The target was peptidyl-prolyl cis-trans isomerase from Mesangiospermae: MSSAAAAGAGAGEETVRASHILIKHEGSRRKSSWKDPEGRVISATTRADAAARLGGLRDQILAGGASFADIAAQHSDCSSARRGGDLGTFGRRQMQKPFEDATYALKVGEISDIIDTESGVHIILRTA

The starting antibody Fv, numbered sequentially along each chain, was: VH: EVQLVESGGGLVQPGGSLRLSCAASGFTFSYQWTHWVRQAPGKGLEWVGWILATTGLTDYADSVKGRFTISADTSKNTAYLQMNSLRAEDTAVYYCARDESLVFYWGQGTLVTVSS VL: DIQMTQSPSSLSASVGDRVTITCRASQDINNRLAWYQQKPGKAPKLLIYSASSLQSGVPSRFSGSGSGTDFTLTISSLQPEDFATYYCQQDEDFPLTFGQGTKVEIK

All structures and binding effects described here, however plausible, were computed rather than measured.

## Mutant 1

With light-chain N30H, E92H and F94G, the mutant was far inferior to the starting sequence by the score. Light-chain Asn30 had hydrogen-bonded to target Arg29, Glu92 had formed salt bridges with target Arg29 and Arg30, and Phe94 had rested against target Trp34. Histidine cannot supply a negative charge, and glycine leaves no side chain for packing. Either loss may have mattered, but the mutant could not be placed reliably on the target. The starting design remained the parent sequence.

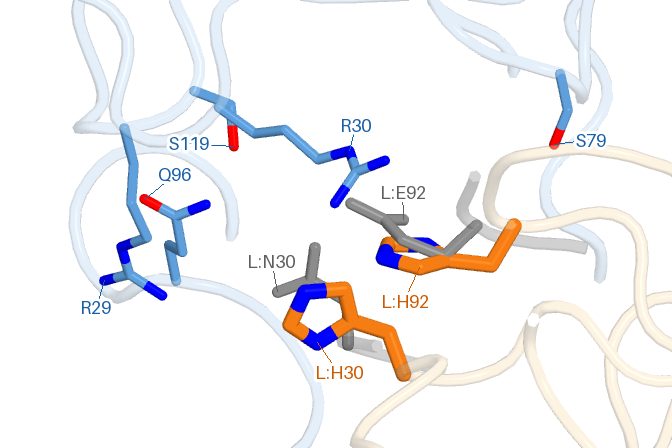
Light-chain E92H and N30H near target Arg29 and Arg30, with old side chains gray, new ones orange and target residues blue. In every panel, a dashed line is a polar contact in that particular model; the discussion ignores those that don't recur across predictions.

## Mutant 2

Heavy-chain Y31K with light-chain Y49Q and D91H underperformed severely in silico. Heavy-chain Tyr31 had lain against target Ala69, Ala73 and Gly84, whereas light-chain Tyr49 had only grazed the target. Light-chain Asp91 had made a salt bridge with target Arg82 and a backbone hydrogen bond to target Ser79. No dependable pose emerged, but removing an acid and adding a lysine probably suited this arginine-rich surface poorly.

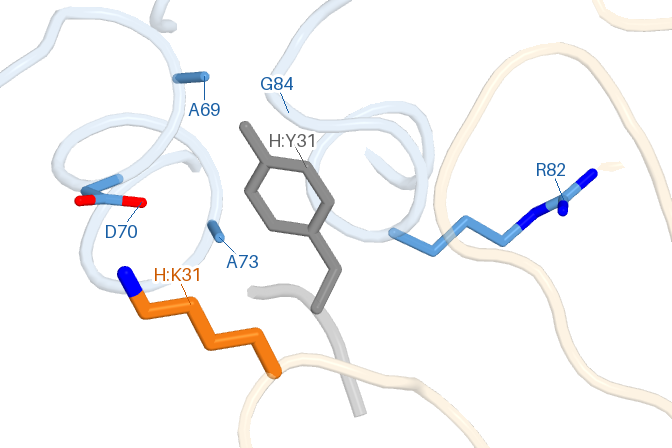
Heavy-chain Y31K, laid onto the parent pose, near target Ala69, Ala73 and Gly84.

## Mutant 3

The light-chain changes S52F, D93L and F94L gave a markedly inferior design by the score. Light-chain Ser52 had been a marginal contact, Asp93 had leaned on target Arg30, and Phe94 had met target Trp34. Losing an acid beside arginine and a ring beside tryptophan could explain the decline, although the new contacts were uncertain.

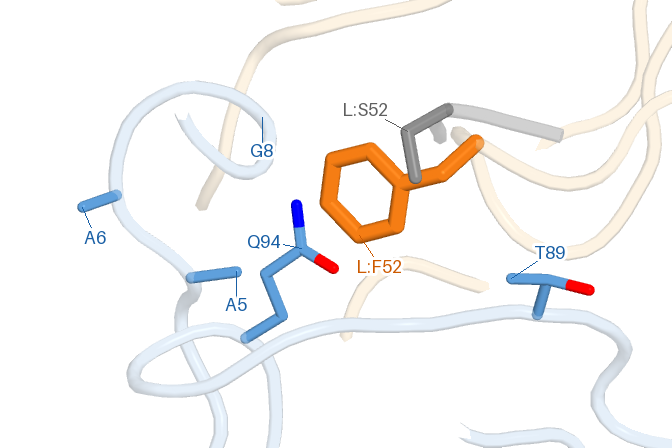
Light-chain S52F near target Ala6, Thr89 and Gln94.

## Mutant 4

Combining heavy-chain W33F and D99F with light-chain F94V made the antibody underperform greatly in silico. Heavy-chain Trp33 had fitted against target Trp34, Ala81 and Arg82, while heavy-chain Asp99 had paired with target Arg82 and Arg83. The changes removed that charge pairing and shrank side chains around target Trp34. Without a reliable pose, these possible causes could not be separated.

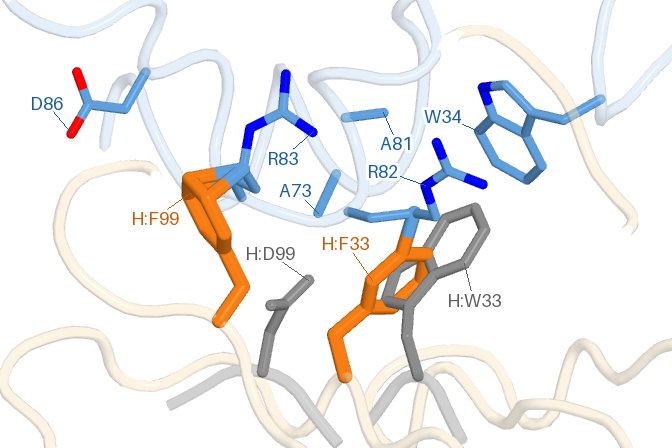
Heavy-chain W33F and D99F near target Trp34, Arg82 and Arg83.

## Mutant 5

By the score, heavy-chain Y31M and D99E plus light-chain D91Q were far inferior to the parent sequence. Heavy-chain position 99 stayed acidic, but position 31 lost the ring that had covered target Ala69 and Ala73. Neutral glutamine also could not reproduce the salt bridge from light-chain Asp91 to target Arg82. That loss was a plausible contributor, though the modelled complex was too uncertain to confirm it.

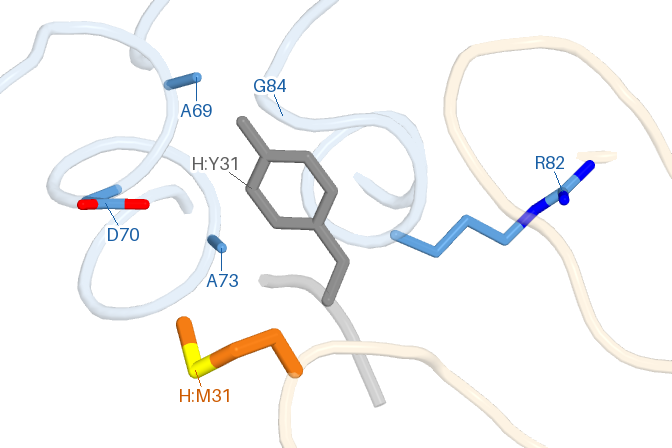
Heavy-chain Y31M, superimposed on the parent pose, beside target Ala69, Ala73 and Gly84.

## Mutant 6

Heavy-chain Y31N and L52Y, together with light-chain D28N, underperformed in silico. Heavy-chain Leu52 had touched target Trp34, and light-chain Asp28 had formed a salt bridge with target Arg29. Asparagine could in principle keep the latter residue's backbone hydrogen bond to target Arg30, but not its charge. Shrinking heavy-chain Tyr31 may also have cost packing. The mutant's placement remained unresolved.

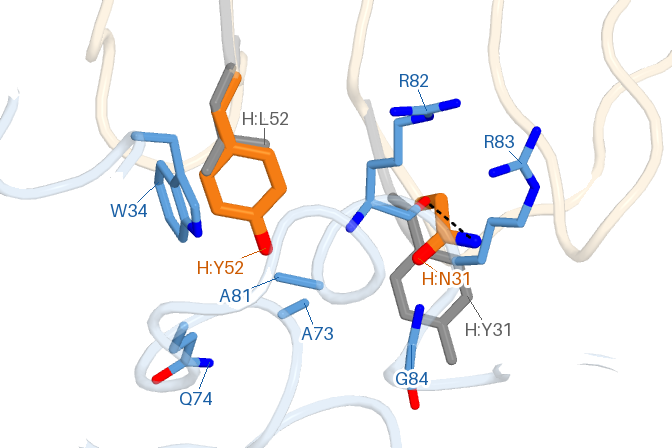
Heavy-chain Y31N and L52Y with target Trp34, Ala73 and Gly84.

## Mutant 7

The parent sequence far outperformed, in silico, a mutant carrying heavy-chain D99L and L102F and light-chain Y49F. Leucine resembles aspartate in shape but could not preserve the salt bridges from heavy-chain Asp99 to target Arg82 and Arg83. Heavy-chain Leu102 had contacted target Asp86, and light-chain Tyr49 had brushed target Arg17 and Gly88. Charge loss was the simplest inference in the absence of a trustworthy pose.

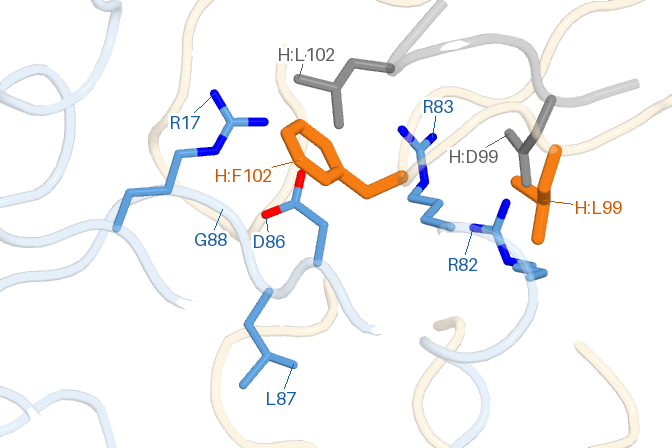
Heavy-chain L102F and D99L, laid onto the parent pose, near target Arg82, Arg83 and Asp86.

## Mutant 8

Heavy-chain Y31L, D99W and F104Y proved greatly inferior by the score. Heavy-chain Phe104 had scarcely reached target Arg83, whereas Tyr31 and Asp99 had made firmer contacts. An aromatic ring can stack against arginine, but bulky tryptophan may have been a poor substitute for an acid beside target Arg82 and Arg83. The model did not settle on a binding arrangement.

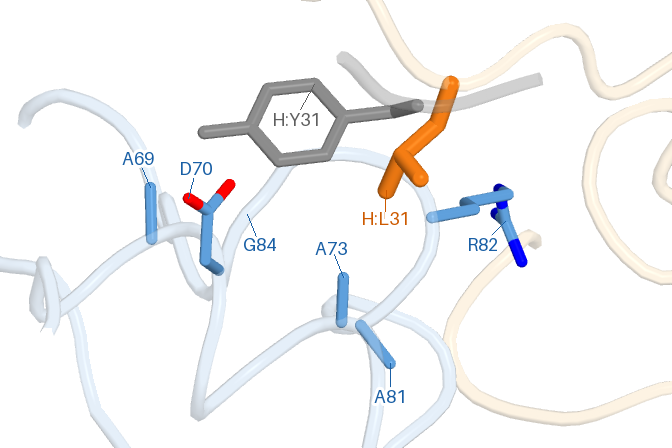
Heavy-chain Y31L near target Ala69, Ala73 and Gly84.

## Mutant 9

When heavy-chain D99L and L102F were joined by light-chain D91S, the mutant underperformed heavily in silico. Heavy-chain Asp99 and light-chain Asp91 had converged on target Arg82, and both were now neutral. This probably left the arginine without charge compensation, while phenylalanine added bulk near target Asp86. The resulting contacts could not be assigned with confidence.

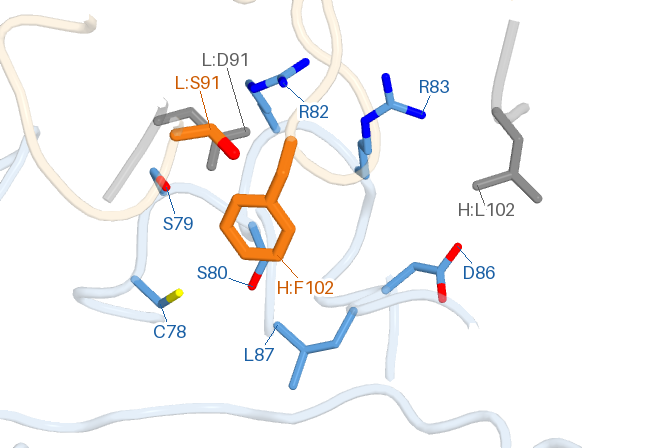
Heavy-chain L102F and light-chain D91S, overlaid on the parent pose, with target Ser79, Arg82 and Asp86.

## Mutant 10

Heavy-chain W33F, L57F and S101G left the design far inferior by the score. Heavy-chain Trp33 and Leu57 had both bordered target Trp34, while heavy-chain Ser101 had made no lasting contact. Every acid was retained, so altered packing or a loop made more flexible by glycine offered likelier explanations than charge. No reliable structure distinguished them, and the parent sequence was still the starting design.

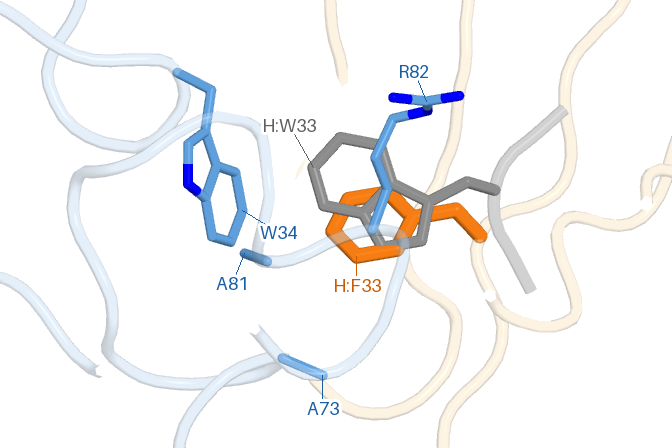
Heavy-chain W33F beside target Trp34, Ala81 and Arg82.

## Mutant 11

Heavy-chain D99E and L102Y with light-chain N30Y outperformed the parent sequence in silico. Light-chain Tyr30 kept the hydrogen bond to target Arg29, added one to target Glu118 and lay against target Gln96. Heavy-chain Tyr102 exchanged leucine's contact with target Asp86 for packing and a backbone hydrogen bond with target Arg83. Heavy-chain Glu99 still touched target Arg82 but formed a salt bridge only with Arg83.

Elsewhere, heavy-chain Tyr31 traded target Ala69 and Gly84 for Gln74, light-chain Glu92 lost its salt bridge to target Arg29, and light-chain Asp28 approached the like-charged target Glu118. Tyrosine's long reach, broad ring and polar tip may have outweighed these costs, although no single change could be credited. All three were carried into the new parent sequence.

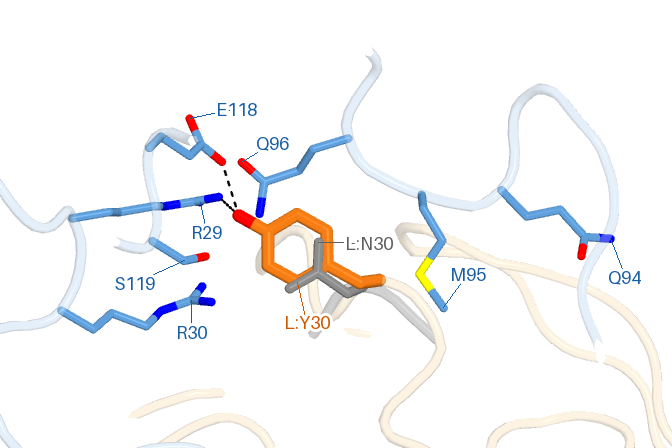
Light-chain N30Y with target Arg29, Gln96 and Glu118.

## Mutant 12

A mutant bearing heavy-chain W33F and Y102Q and light-chain S53Q was far inferior to the new parent sequence by the score. Heavy-chain Trp33 had packed against target Trp34 and Arg82, and heavy-chain Tyr102 against target Arg83. Light-chain Ser53 had only skimmed target Gly88 and Thr89. Reduced aromatic surface was a reasonable explanation, though the pose was indeterminate.

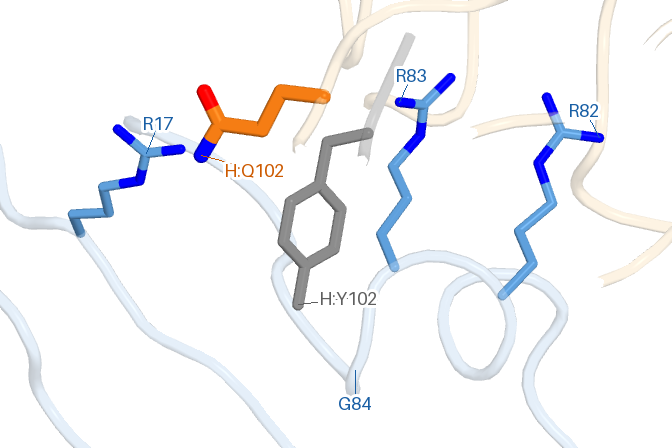
Heavy-chain Y102Q near target Arg17, Arg82 and Arg83.

## Mutant 13

Introducing heavy-chain D59E with light-chain N31H and S52A caused the design to underperform in silico. Heavy-chain Glu59 made only faint contact with target Pro37, where aspartate had packed. Light-chain His31 retained the hydrogen bond to the backbone of target Leu87 but lost contact with target Met95. Light-chain Ala52 lacked the hydroxyl that had bonded to the backbone of target Thr89.

The pose also shifted. Heavy-chain Tyr31 and Glu99 gained packing against target Arg83, but heavy-chain Tyr102 lost its hydrogen bond there, and heavy-chain Leu57 left target Lys35. The scattered losses apparently exceeded the gains.

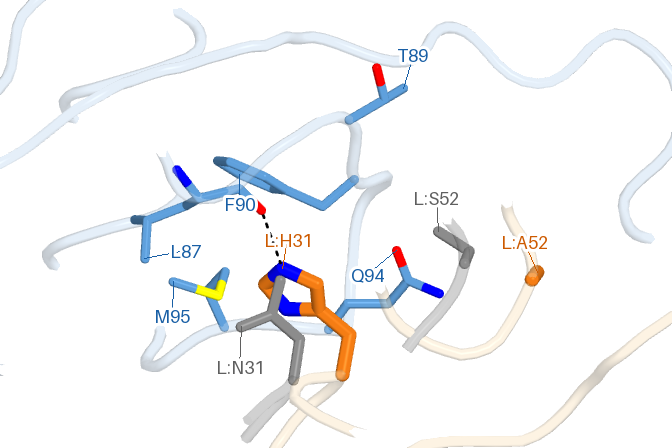
Light-chain N31H and S52A near target Leu87, Thr89 and Met95.

## Mutant 14

Heavy-chain W33Y with light-chain Q27V and F94L was inferior by a wide margin in the score. Light-chain Gln27 had hydrogen-bonded to target Arg30, which a valine side chain cannot do. Heavy-chain Trp33 and light-chain Phe94 had both pressed against target Trp34, and smaller replacements may have enclosed it less well. No convincing pose was obtained, and the parent sequence remained mutant 11.

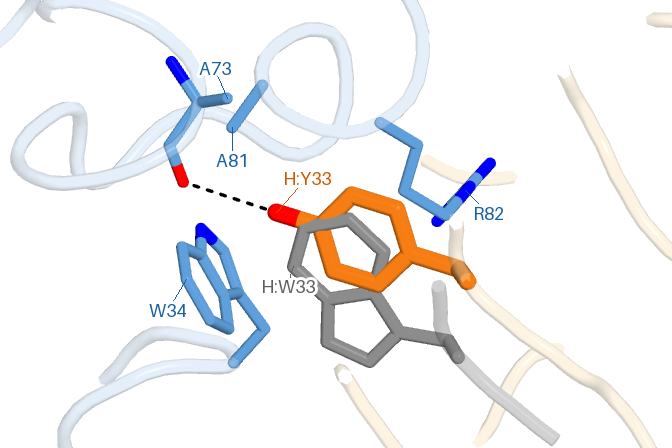
Heavy-chain W33Y with target Trp34, Ala81 and Arg82.

## Mutant 15

With heavy-chain S30N and L57Y and light-chain D93E, the mutant was superior by the score. Heavy-chain Tyr57 reached target Trp34 as well as Lys35, whereas leucine in the parent sequence had reached only Lys35. Light-chain Glu93 preserved the packing and salt bridge with target Arg30, and heavy-chain position 30 made no steady contact before or after. Light-chain Tyr30 also gained packing against target Glu118. Fuller coverage of target Trp34 was a plausible cause, though it was not tested alone. This mutant became the parent sequence.

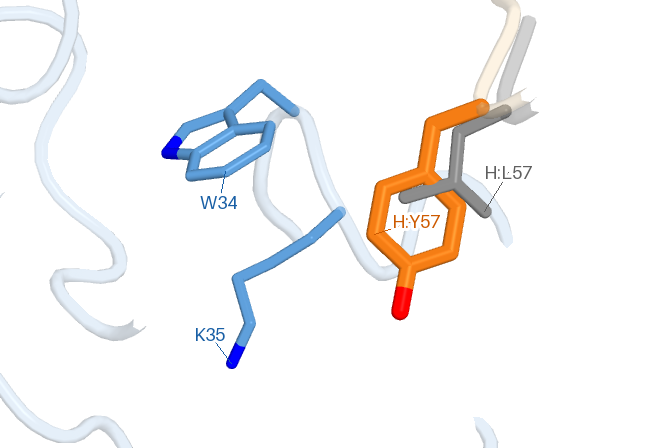
Heavy-chain L57Y beside target Trp34 and Lys35.

## Mutant 16

Light-chain D28E, S53P and E93V underperformed in silico and were not retained. Light-chain Glu28 kept the backbone hydrogen bond to target Arg30, met target Arg29 and no longer lay close to target Glu118. However, light-chain Val93 touched target Arg30 without a salt bridge. Light-chain Pro53 rested on target Gly88 but gave up serine's hydrogen bond to the backbone of target Thr89, and light-chain Ser50 lost its bond to the backbone of target Leu87. These polar losses probably outweighed any relief of charge repulsion.

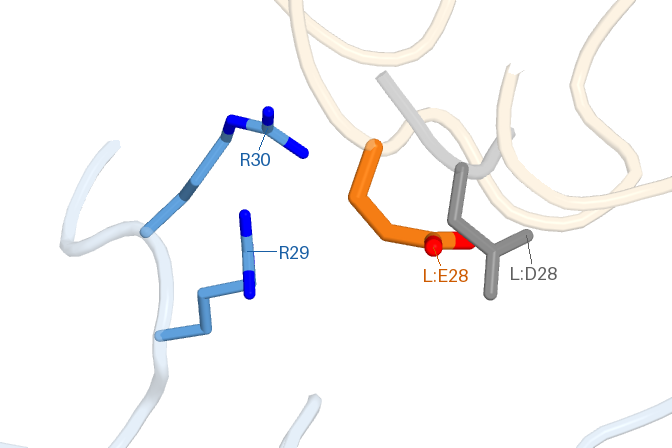
Light-chain D28E near target Arg29 and Arg30.

## The final design

Mutant 15 was the best design overall. It carried heavy-chain S30N, L57Y, D99E and L102Y and light-chain N30Y and D93E. It was far superior to the start by the score, and its interface was predicted with moderate confidence.

Its sequence was: VH: EVQLVESGGGLVQPGGSLRLSCAASGFTFNYQWTHWVRQAPGKGLEWVGWILATTGYTDYADSVKGRFTISADTSKNTAYLQMNSLRAEDTAVYYCAREESYVFYWGQGTLVTVSS VL: DIQMTQSPSSLSASVGDRVTITCRASQDIYNRLAWYQQKPGKAPKLLIYSASSLQSGVPSRFSGSGSGTDFTLTISSLQPEDFATYYCQQDEEFPLTFGQGTKVEIK

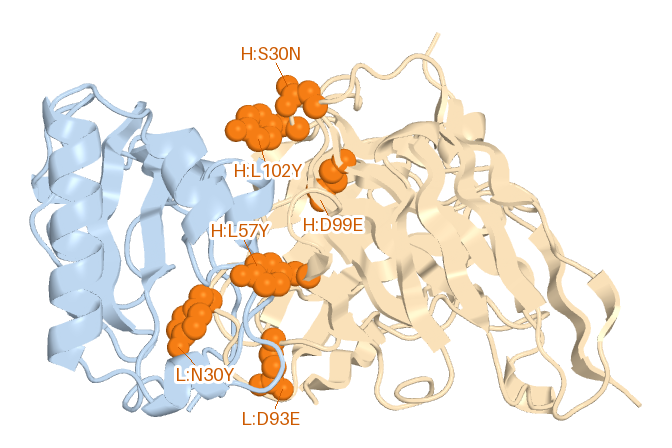
The whole final complex, with the target pale blue, the binder pale orange and side chains that differ from the start as orange spheres.

## What the target wants from a binder

The predictions favored acids facing the target's arginines: heavy-chain Glu99 and light-chain Asp91 at target Arg82, and light-chain Glu92 and Glu93 at target Arg30. Around target Trp34, they favored large aromatic or nonpolar side chains, supplied by heavy-chain Trp33, Trp50, Leu52 and Tyr57 and light-chain Phe94. Tyrosine appeared to suit light-chain position 30, between target Arg29 and Glu118, and heavy-chain position 102, against target Arg83. Small polar residues, light-chain Asn31, Ser50, Ser52 and Ser53, supplied hydrogen bonds to the target backbone at Leu87 and Thr89.

The predictions argued against neutralizing heavy-chain position 99 or light-chain position 91, and against shrinking heavy-chain Trp33 or light-chain Phe94, since every such mutant was far inferior by the score. Removing the hydroxyl at light-chain position 52 or 53 also accompanied declines. Because changes always came in groups, each of these preferences remained an inference.